Designing an antibody against a Photobacterium dehydratase

How can a binder cover exposed hydrophobic side chains while accommodating the acids and lysines scattered among them? That is the problem posed by this patch of helices and loops on a putative pterin-4-alpha-carbinolamine dehydratase from Photobacterium. Every structure and outcome here comes from computer prediction, with nothing measured at the bench.

Target: MTSLDKLKCEACHSGSPKLSDDVLAEYMEALPEWQVINPNGVNRITRTFKFSNYKQAWEFSNKVSQLAEEEFHHPTLVLEWGKVTVTWWTHDIKGIHLNDVICAKNTEKLFLS

Starting antibody Fv: VH: EVKLLESGPGLVQPSQTLSLTCTVSGFSDQYYIVSWVRQPPGKGLEWIAAILFNGITEYNSALKSRLSINRDTSKSQVFLKMNSLQTEDTAIYFCTRSKLEPFPEYWGPGTMVTVSS VL: DIQMTQSPPSLSASLGDKVTITCQASQDIYYYIAWYQQKPGKAPRQLIRYISRLLLGTPSRFSGSGSGRDFSFSISNVASEDIASYYCLQTFDGATFGAGTKLEIK

The predicted pose of the binder on its target:
Amino acid sequence: MTSLDKLKCEACHSGSPKLSDDVLAEYMEALPEWQVINPNGVNRITRTFKFSNYKQAWEFSNKVSQLAEEEFHHPTLVLEWGKVTVTWWTHDIKGIHLNDVICAKNTEKLFLS
Amino acid sequence: EVKLLESGPGLVQPSQTLSLTCTVSGFSDQYYIVSWVRQPPGKGLEWIAAILFNGITEYNSALKSRLSINRDTSKSQVFLKMNSLQTEDTAIYFCTRSKLEPFPEYWGPGTMVTVSS
Amino acid sequence: DIQMTQSPPSLSASLGDKVTITCQASQDIYYYIAWYQQKPGKAPRQLIRYISRLLLGTPSRFSGSGSGRDFSFSISNVASEDIASYYCLQTFDGATFGAGTKLEIK
């Protein structure tokens, strides 16, 4: 276990910095399995994780929810049979904060562990 | 333009403490990881420590007991200290930067540290 | 700690050759590997990250491949400017460089 795999979210408010498109693109190179989507003009980062059955997907969604509570930063989760779609974004700034990138990286590490 | 510049003492004696400074410039934000990598003359690269933008630190386990890394965000500086220097600590010390992984994207030119009586 | 076993420690090649360097991790590191070039007297430079993704400015004759624990780095059509040492780096858990491979041109 390394501190580099467990970046911690910071407090966020409406004045917190939104990542510019250029900075976001640089961070997305470190998240090659994730993609940026822009529903209703708001950038979000998303990934669908696949599993053999609903129970495995459900267990993973619980781990992501536990991460969200630990970081006090929460994603959109869609739990379906054999897959979980995790979407990170920040409501207060209507876009992507560094916290969303951190949580995406930590979500990925949960999947790989 | 991103630039990193190491500064340090050059020559130090065994048993003393090494203090190195990395000055980081050219970034539009302060959300980056700074890592230190050293290279003894004629030998390979050794990752030694990192500090994340949120202050979390990581150390090479073999060196951890002698190392500390700190930052001063107001001056865009990162400091590395290594206690109880030995001649085997003679190396070029590089400051590096990355975003999420400790894989150096930008490197300083390095500063030579010689540990000798 | 994850160990990275890099081989060979040195290579001698003729211009135009294809050379291959390997790194084996002590456990699965998934895609968390990068490759670096260090020319004599210079700081290292990242060439490839995430197994096979070339950084901007990396010539297309460089390539990376592999999965799990076993990874390869290749230079096709070796040129004189490729005289350097090459290092793999894992970043899945902490960071660990391989021991390096010195490439010389015959």
């Amino acid at each position: 276990m390394t501190s580099l795999d467990k970046l911690k979210c910071e407090a966020c408010h409406s004045g917190s910095p939104k990542l510019s498109d250029d900075v976001l693109a640089e961070y997305m190179e470190a998240l090659p399995e994730w993609q940026v989507i822009n529903p209703n003009g708001v950038n979000r980062i998303t990934r669908t994780f696949k599993f053999s059955n609903y129970k495995q997907a459900w267990e993973f969604s619980n781990k992501v929810s536990q991460l969200a509570e630990e970081e006090f930063h929460h994603p959109t989760l869609v739990l379906e049979w054999g897959k979980v779609t995790v979407t990170w974004w920040t409501h207060d700034i209507k876009g992507i904060h560094l916290n969303d990138v951190i949580c995406a990286k930590n979500t990925e590490k949960l999947f790989l562990s | 333009e991103v630039k990193l510049l190491e500064s340090g003492p050059g020559l130090v004696q065994p048993s003393q403490t090494l203090s190195l400074t990395c000055t980081v410039s050219g970034f539009s934000d302060q959300y980056y990881i700074v890592s230190w990598v050293r290279q003894p003359p004629g030998k390979g690269l050794e990752w030694i420590a990192a500090i994340l933008f949120n202050g979390i630190t990581e150390y090479n386990s073999a060196l951890k007991s002698r190392l500390s890394i700190n930052r001063d965000t107001s001056k865009s500086q990162v400091f590395l200290k290594m206690n109880s220097l030995q001649t085997e600590d003679t190396a070029i010390y590089f400051c590096t930067r990355s975003k999420l992984e400790p894989f150096p994207e930008y490197w300083g030119p390095g500063t030579m540290v010689t540990v000798s009586s | 700690d994850i160990q990275m076993t890099q081989s060979p420690p040195s290579l001698s090649a003729s211009l135009g050759d294809k050379v291959t360097i390997t790194c084996q991790a002590s456990q699965d590191i998934y895609y968390y590997i990068a490759w670096y070039q260090q020319k004599p007297g210079k700081a290292p430079r990242q060439l490839i990250r995430y197994i096979s993704r070339l950084l901007l400015g990396t010539p297309s004759r460089f390539s990376g491949s592999g999965s799990g624990r076993d990874f390869s780095f290749s230079i096709s059509n070796v040129a004189s400017e490729d005289i350097a040492s090459y290092y793999c780096l894992q970043t899945f858990d902490g960071a660990t460089f391989g021991a390096g491979t010195k490439l010389e041109i015959k």

H: and L: mark the binder's heavy and light chains, each numbered sequentially; residues without a prefix belong to the target. Each trial edits the baseline, the best design so far.

Q: What does H:L100->A + L:Y31->F do to the starting design?

A: The pair is predicted to be strongly deleterious, and no reliable complex forms. H:L100, in CDR-H3, had rested against Y27, A30 and V101, while L:Y31, in CDR-L1, hydrogen-bonded to E108. Alanine removes hydrophobic bulk and phenylalanine removes the hydroxyl, so either could be responsible.

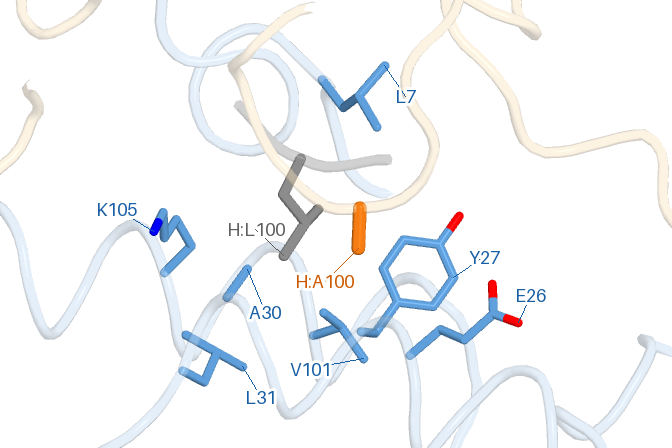
H:L100->A near Y27, A30 and V101, with the old side chain gray, the new one orange and target residues blue. These views use one predicted model apiece and draw its polar contacts as dashes; some don't hold up in repeat predictions, and the text doesn't count them.

Q: How does H:N54->S + H:E58->S + H:E105->K + L:Y30->W fare?

A: It underperforms badly in silico, leaving the binding mode uncertain. The edits put at risk hydrogen bonds from H:E58 to S3 and from L:Y30 to the L112 backbone. The other two positions had little or no contact, but none can be cleared.

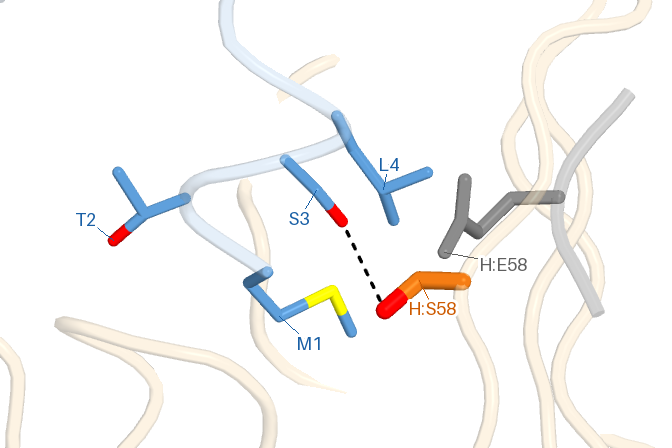
H:E58->S beside S3 and L4.

Q: What follows from H:I56->A + H:E101->D?

A: The modelled interface improves, making this the baseline. In CDR-H3, the shorter acid keeps the salt bridge to K105, touches L4 and no longer lies close to D5, which may relieve repulsion. In CDR-H2, alanine settles against K6, which isoleucine only grazed. Either edit may contribute.

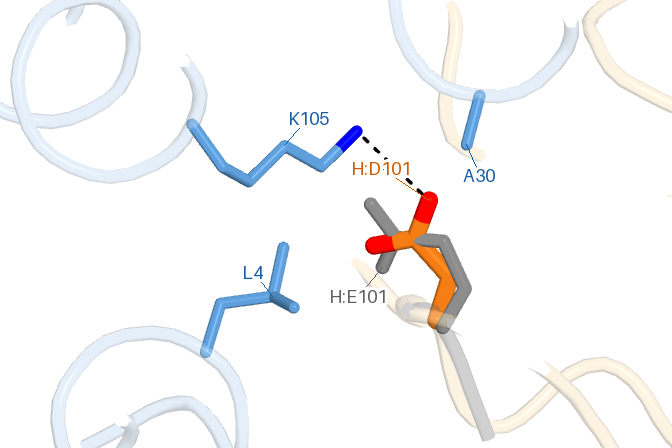
H:E101->D with L4, A30 and K105.

Q: What is expected of L:Y31->K + L:R49->H?

A: It is expected to hurt. Lysine forms salt bridges with E33 and E108 but gives up the ring's packing on P32, and framework position L:49 loses its salt bridge to E29. The new charge pairs apparently cannot offset the combined changes.

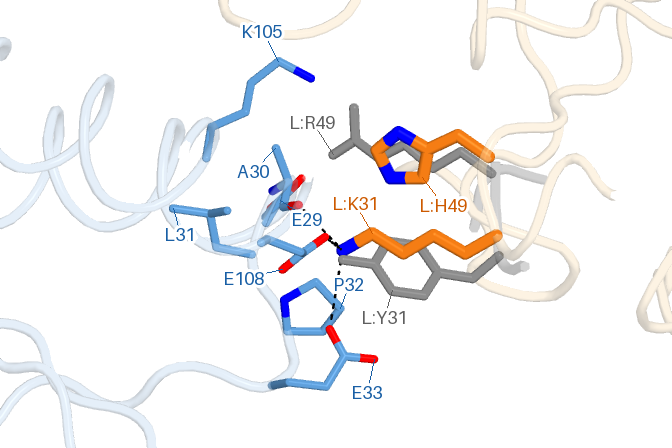
L:Y31->K + L:R49->H among E29, P32, E33 and E108.

Q: Does H:T57->W + H:L100->I change anything?

A: The prediction is neutral, so the baseline stands. Tryptophan in CDR-H2 trades a backbone hydrogen bond to K6 for contact with M1. Isoleucine keeps Y27 and exchanges A30 and V101 for K105, suggesting that a similar hydrophobe can serve here.

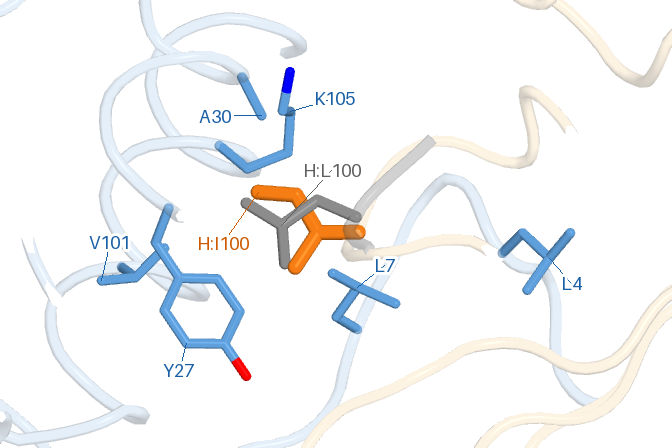
H:L100->I near Y27, A30, V101 and K105.

Q: What does H:L52->Y do alone?

A: It is predicted to be beneficial and is carried forward. This CDR-H2 residue now lies against K6 and L7 instead of S3 and L7. A broad ring plausibly suits the hydrocarbon stretch of lysine, and the gain comes despite lost hydrogen bonds to S3 and K109 elsewhere.

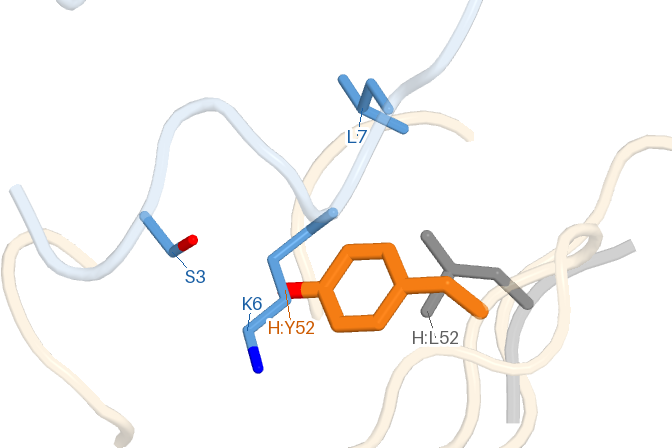
H:L52->Y beside S3, K6 and L7.

Q: How does H:Y31->W + H:Y52->F + H:L100->Q + L:Y32->F compare?

A: The modelled interface deteriorates sharply, with no dependable pose. Three hydroxyls vanish, including those positioned to bond H:Y31 to E10 and L:Y32 to E108. Glutamine also brings a polar amide to the nonpolar patch around V101. These effects cannot be separated.

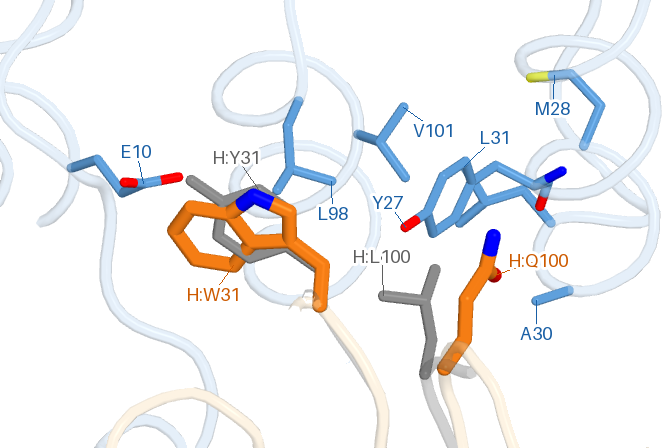
H:L100->Q + H:Y31->W overlaid on the baseline pose, near E10, Y27, L98 and V101.

Q: What comes of H:Q30->T + H:K99->I + H:F103->L + L:L54->R?

A: This set outperforms the baseline in silico and replaces it. Only position H:99, in CDR-H3, steadily touches the target, and isoleucine packs against E26 and Y27 as lysine did. Elsewhere, H:R97 gains a salt bridge to E26, H:L100 reaches L31 and L:Y30 bonds to E33. The benefit may be indirect, and no single edit can claim it.

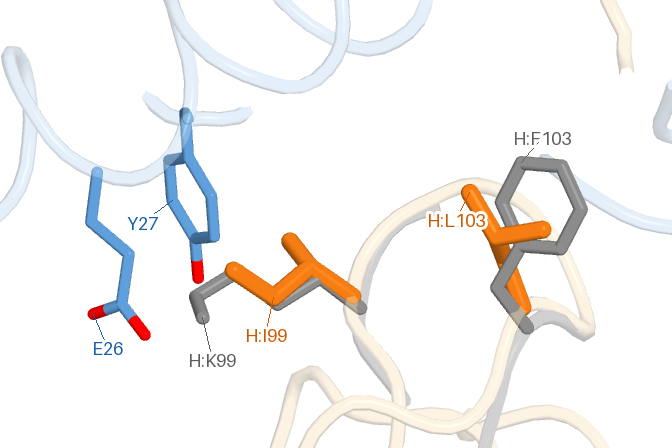
H:K99->I + H:F103->L with E26 and Y27.

Q: What is the effect of H:Y31->M + L:T91->A?

A: The pair is expected to help and joins the baseline. Methionine in CDR-H1 keeps the backbone hydrogen bond to Y27 but leaves L98, while alanine in CDR-L3 just brushes K109. Neighboring H:Y32 now bonds to E26 and packs against E26 and Y27, which may outweigh hydrogen bonds lost to K6 and E33.

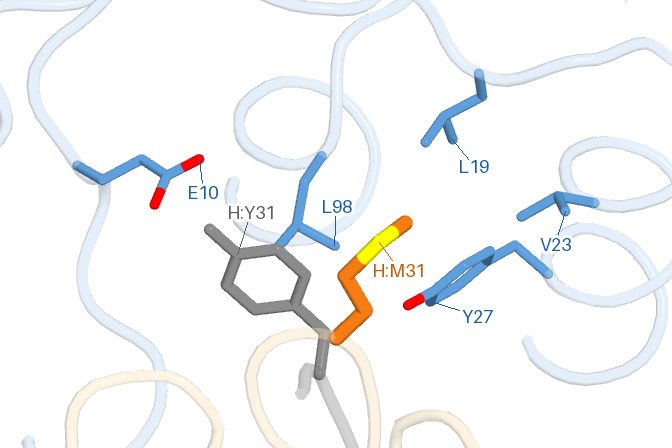
H:Y31->M near E10, Y27 and L98.

Q: How does H:L100->N + L:Y50->L turn out?

A: It is predicted to be severely deleterious, and no convincing complex emerges. Asparagine is probably too small and polar for leucine's seat among Y27, A30, L31, V101 and K105. However, CDR-L2 also loses the ring covering A30 and P32.

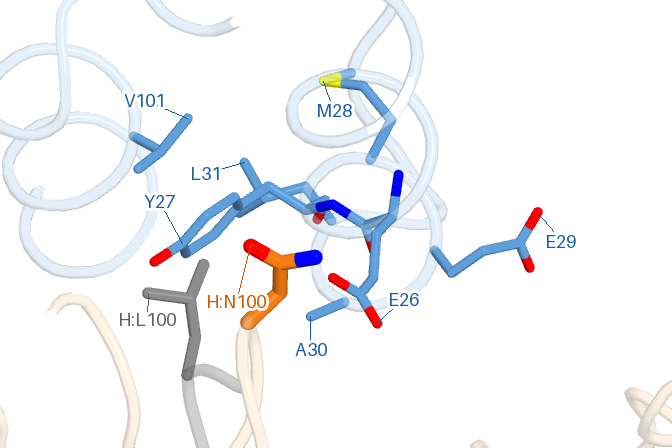
H:L100->N overlaid on the baseline pose, near Y27, A30, L31 and V101.

Q: What happens with H:M31->W + L:Y31->H + L:Y50->L + L:F92->S?

A: The variant falls far below the baseline in silico. Tryptophan reaches L19 and L98, and leucine still covers A30 and P32. Yet histidine retains only E108, serine in CDR-L3 abandons L112, and H:Y32 loses E26 and Y27. Those losses may outweigh the new packing.

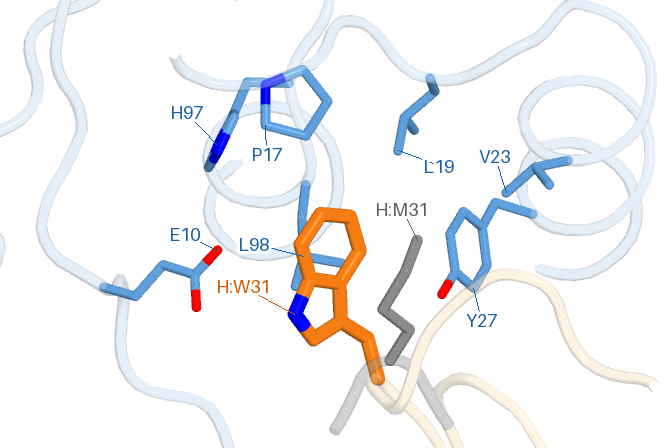
H:M31->W beside L19, Y27 and L98.

Q: What does H:D101->P + L:Y50->H bring?

A: It is expected to hurt greatly. Proline cannot form the salt bridge to K105 and may reshape CDR-H3, where H:L100 slips off A30. Histidine gains a hydrogen bond to the E29 backbone but loses P32. Either edit could drive the decline.

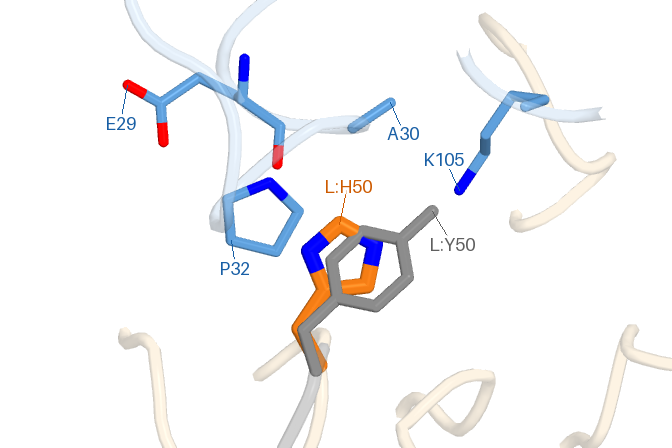
L:Y50->H with E29, A30 and P32.

Q: What does H:Y52->Q do alone?

A: The modelled interface deteriorates. Glutamine touches L4 and L7 but not K6, and H:A56 and H:E58 lose K6 too. Since tyrosine also beat leucine, its ring probably helps seat CDR-H2 against that lysine.

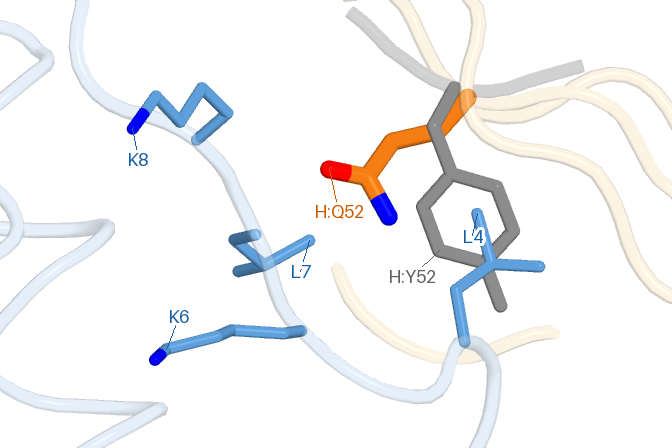
H:Y52->Q near L4, K6 and L7.

Q: How does L:Y30->D fare?

A: It underperforms in silico. Aspartate in CDR-L1 still touches L112, though a charged group is probably a poorer partner for leucine. Across the interface, H:T30 takes over E26 and Y27 from H:Y32, so the local contact alone does not explain the result.

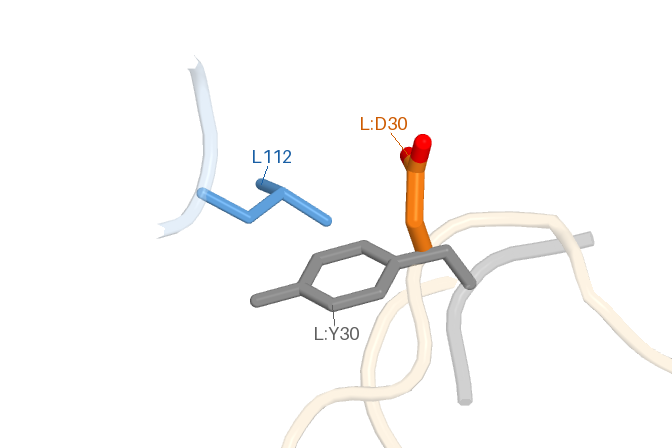
L:Y30->D beside L112.

Q: What is the effect of L:F92->Y?

A: It is predicted to be neutral and is not kept. Tyrosine only skims T2 and L112, where phenylalanine packed against L112. The hydroxyl finds no steady partner and appears merely tolerated.

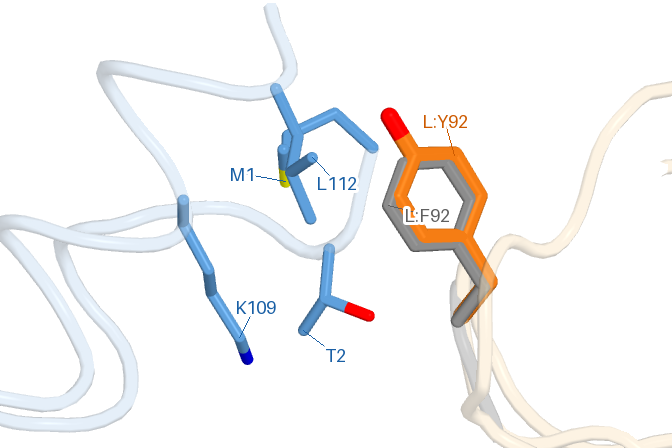
L:F92->Y near T2 and L112.

Q: What follows from H:Y32->T + H:N54->K + H:L100->I + L:F92->V?

A: The modelled interface deteriorates markedly. Threonine loses E26 and Y27, valine loses L112, and lysine shifts from K8 to E10. Isoleucine holds V101 and K105 but leaves Y27, A30 and L31. It was tolerated earlier, which points toward the lost rings without proving them responsible.

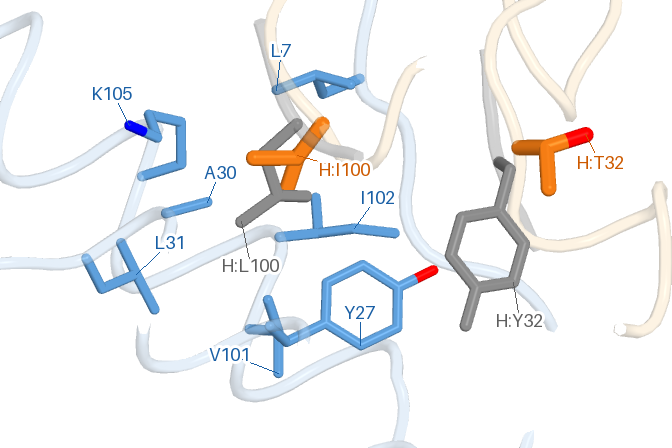
H:L100->I + H:Y32->T near Y27, A30, V101 and K105.

Q: How does H:F53->P + H:P102->L compare?

A: It performs about equally in silico, and the baseline stays. Proline in CDR-H2 gives up L98 and I102 and only grazes L7, while position H:102 remains out of steady contact. H:T57 regains its backbone bond to K6, but the contacts do not fully explain why so much packing is dispensable.

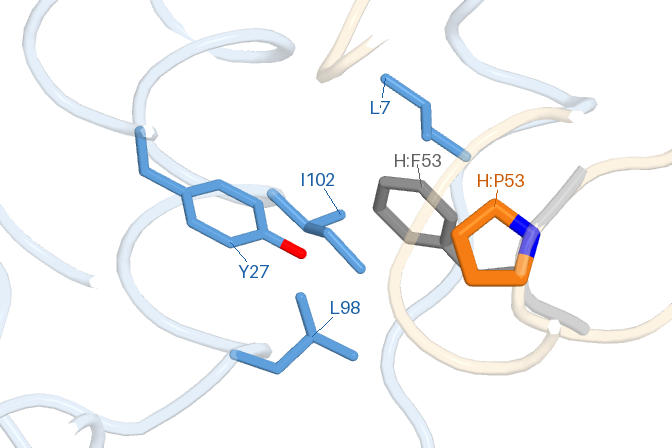
H:F53->P with L7, L98 and I102.

Q: What is expected of L:Y31->H + L:F92->N?

A: The pair is expected to hurt substantially. Histidine keeps P32 and the hydrogen bond to E108 but loses E33, and asparagine leaves L112. H:Y32 again loses E26 and Y27, suggesting that light-chain edits can unsettle the whole pose.

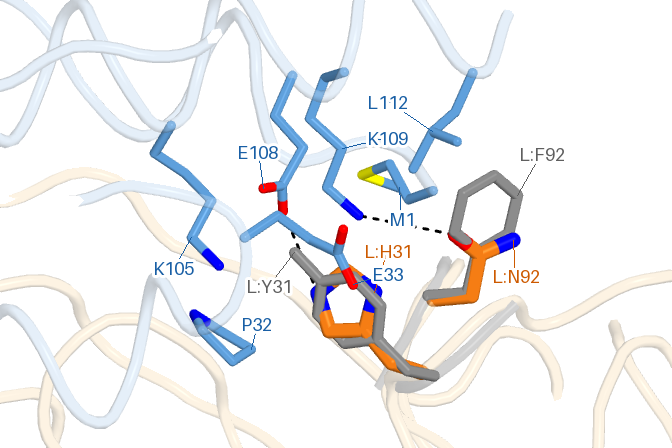
L:Y31->H + L:F92->N near P32, E33, E108 and L112.

The best design carries H:Q30->T + H:Y31->M + H:L52->Y + H:I56->A + H:K99->I + H:E101->D + H:F103->L + L:L54->R + L:T91->A. It far outperforms the start in silico, with a confidently predicted interface.

Final design: VH: EVKLLESGPGLVQPSQTLSLTCTVSGFSDTMYIVSWVRQPPGKGLEWIAAIYFNGATEYNSALKSRLSINRDTSKSQVFLKMNSLQTEDTAIYFCTRSILDPLPEYWGPGTMVTVSS VL: DIQMTQSPPSLSASLGDKVTITCQASQDIYYYIAWYQQKPGKAPRQLIRYISRRLLGTPSRFSGSGSGRDFSFSISNVASEDIASYYCLQAFDGATFGAGTKLEIK

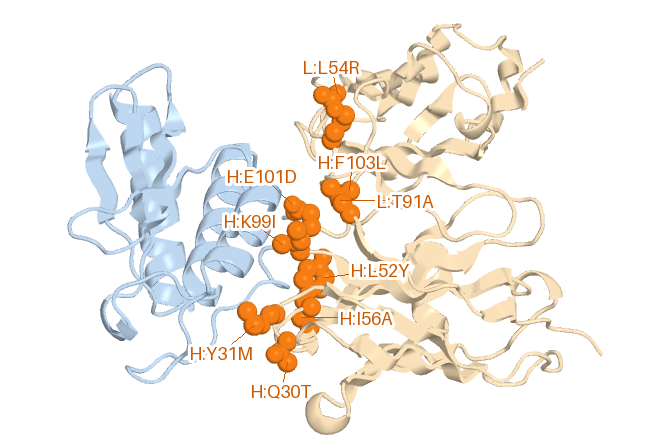
The whole final complex, with the target pale blue, the binder pale orange and side chains that differ from the start as orange spheres.

For this target, the predictions favor a leucine-sized hydrophobe at H:100 against Y27, A30 and V101, beside a short acid at H:101 paired with K105. They favor tyrosine at H:52 over K6 and L7, and at L:30 against L112, the two preferences shown by single edits that changed the outcome. Evidence from combined edits supports tyrosines at H:32, L:31 and L:32 for bonding to E26 and E108, tyrosine at L:50 over P32, and an aromatic at L:92 near L112. H:R97 and L:R53 supply modelled salt bridges to E26 and E29, while H:53 appears more forgiving.

The predictions argue against small or polar residues at H:100, giving up the salt bridge to K105, and swapping the light chain's contacting rings for smaller or charged side chains.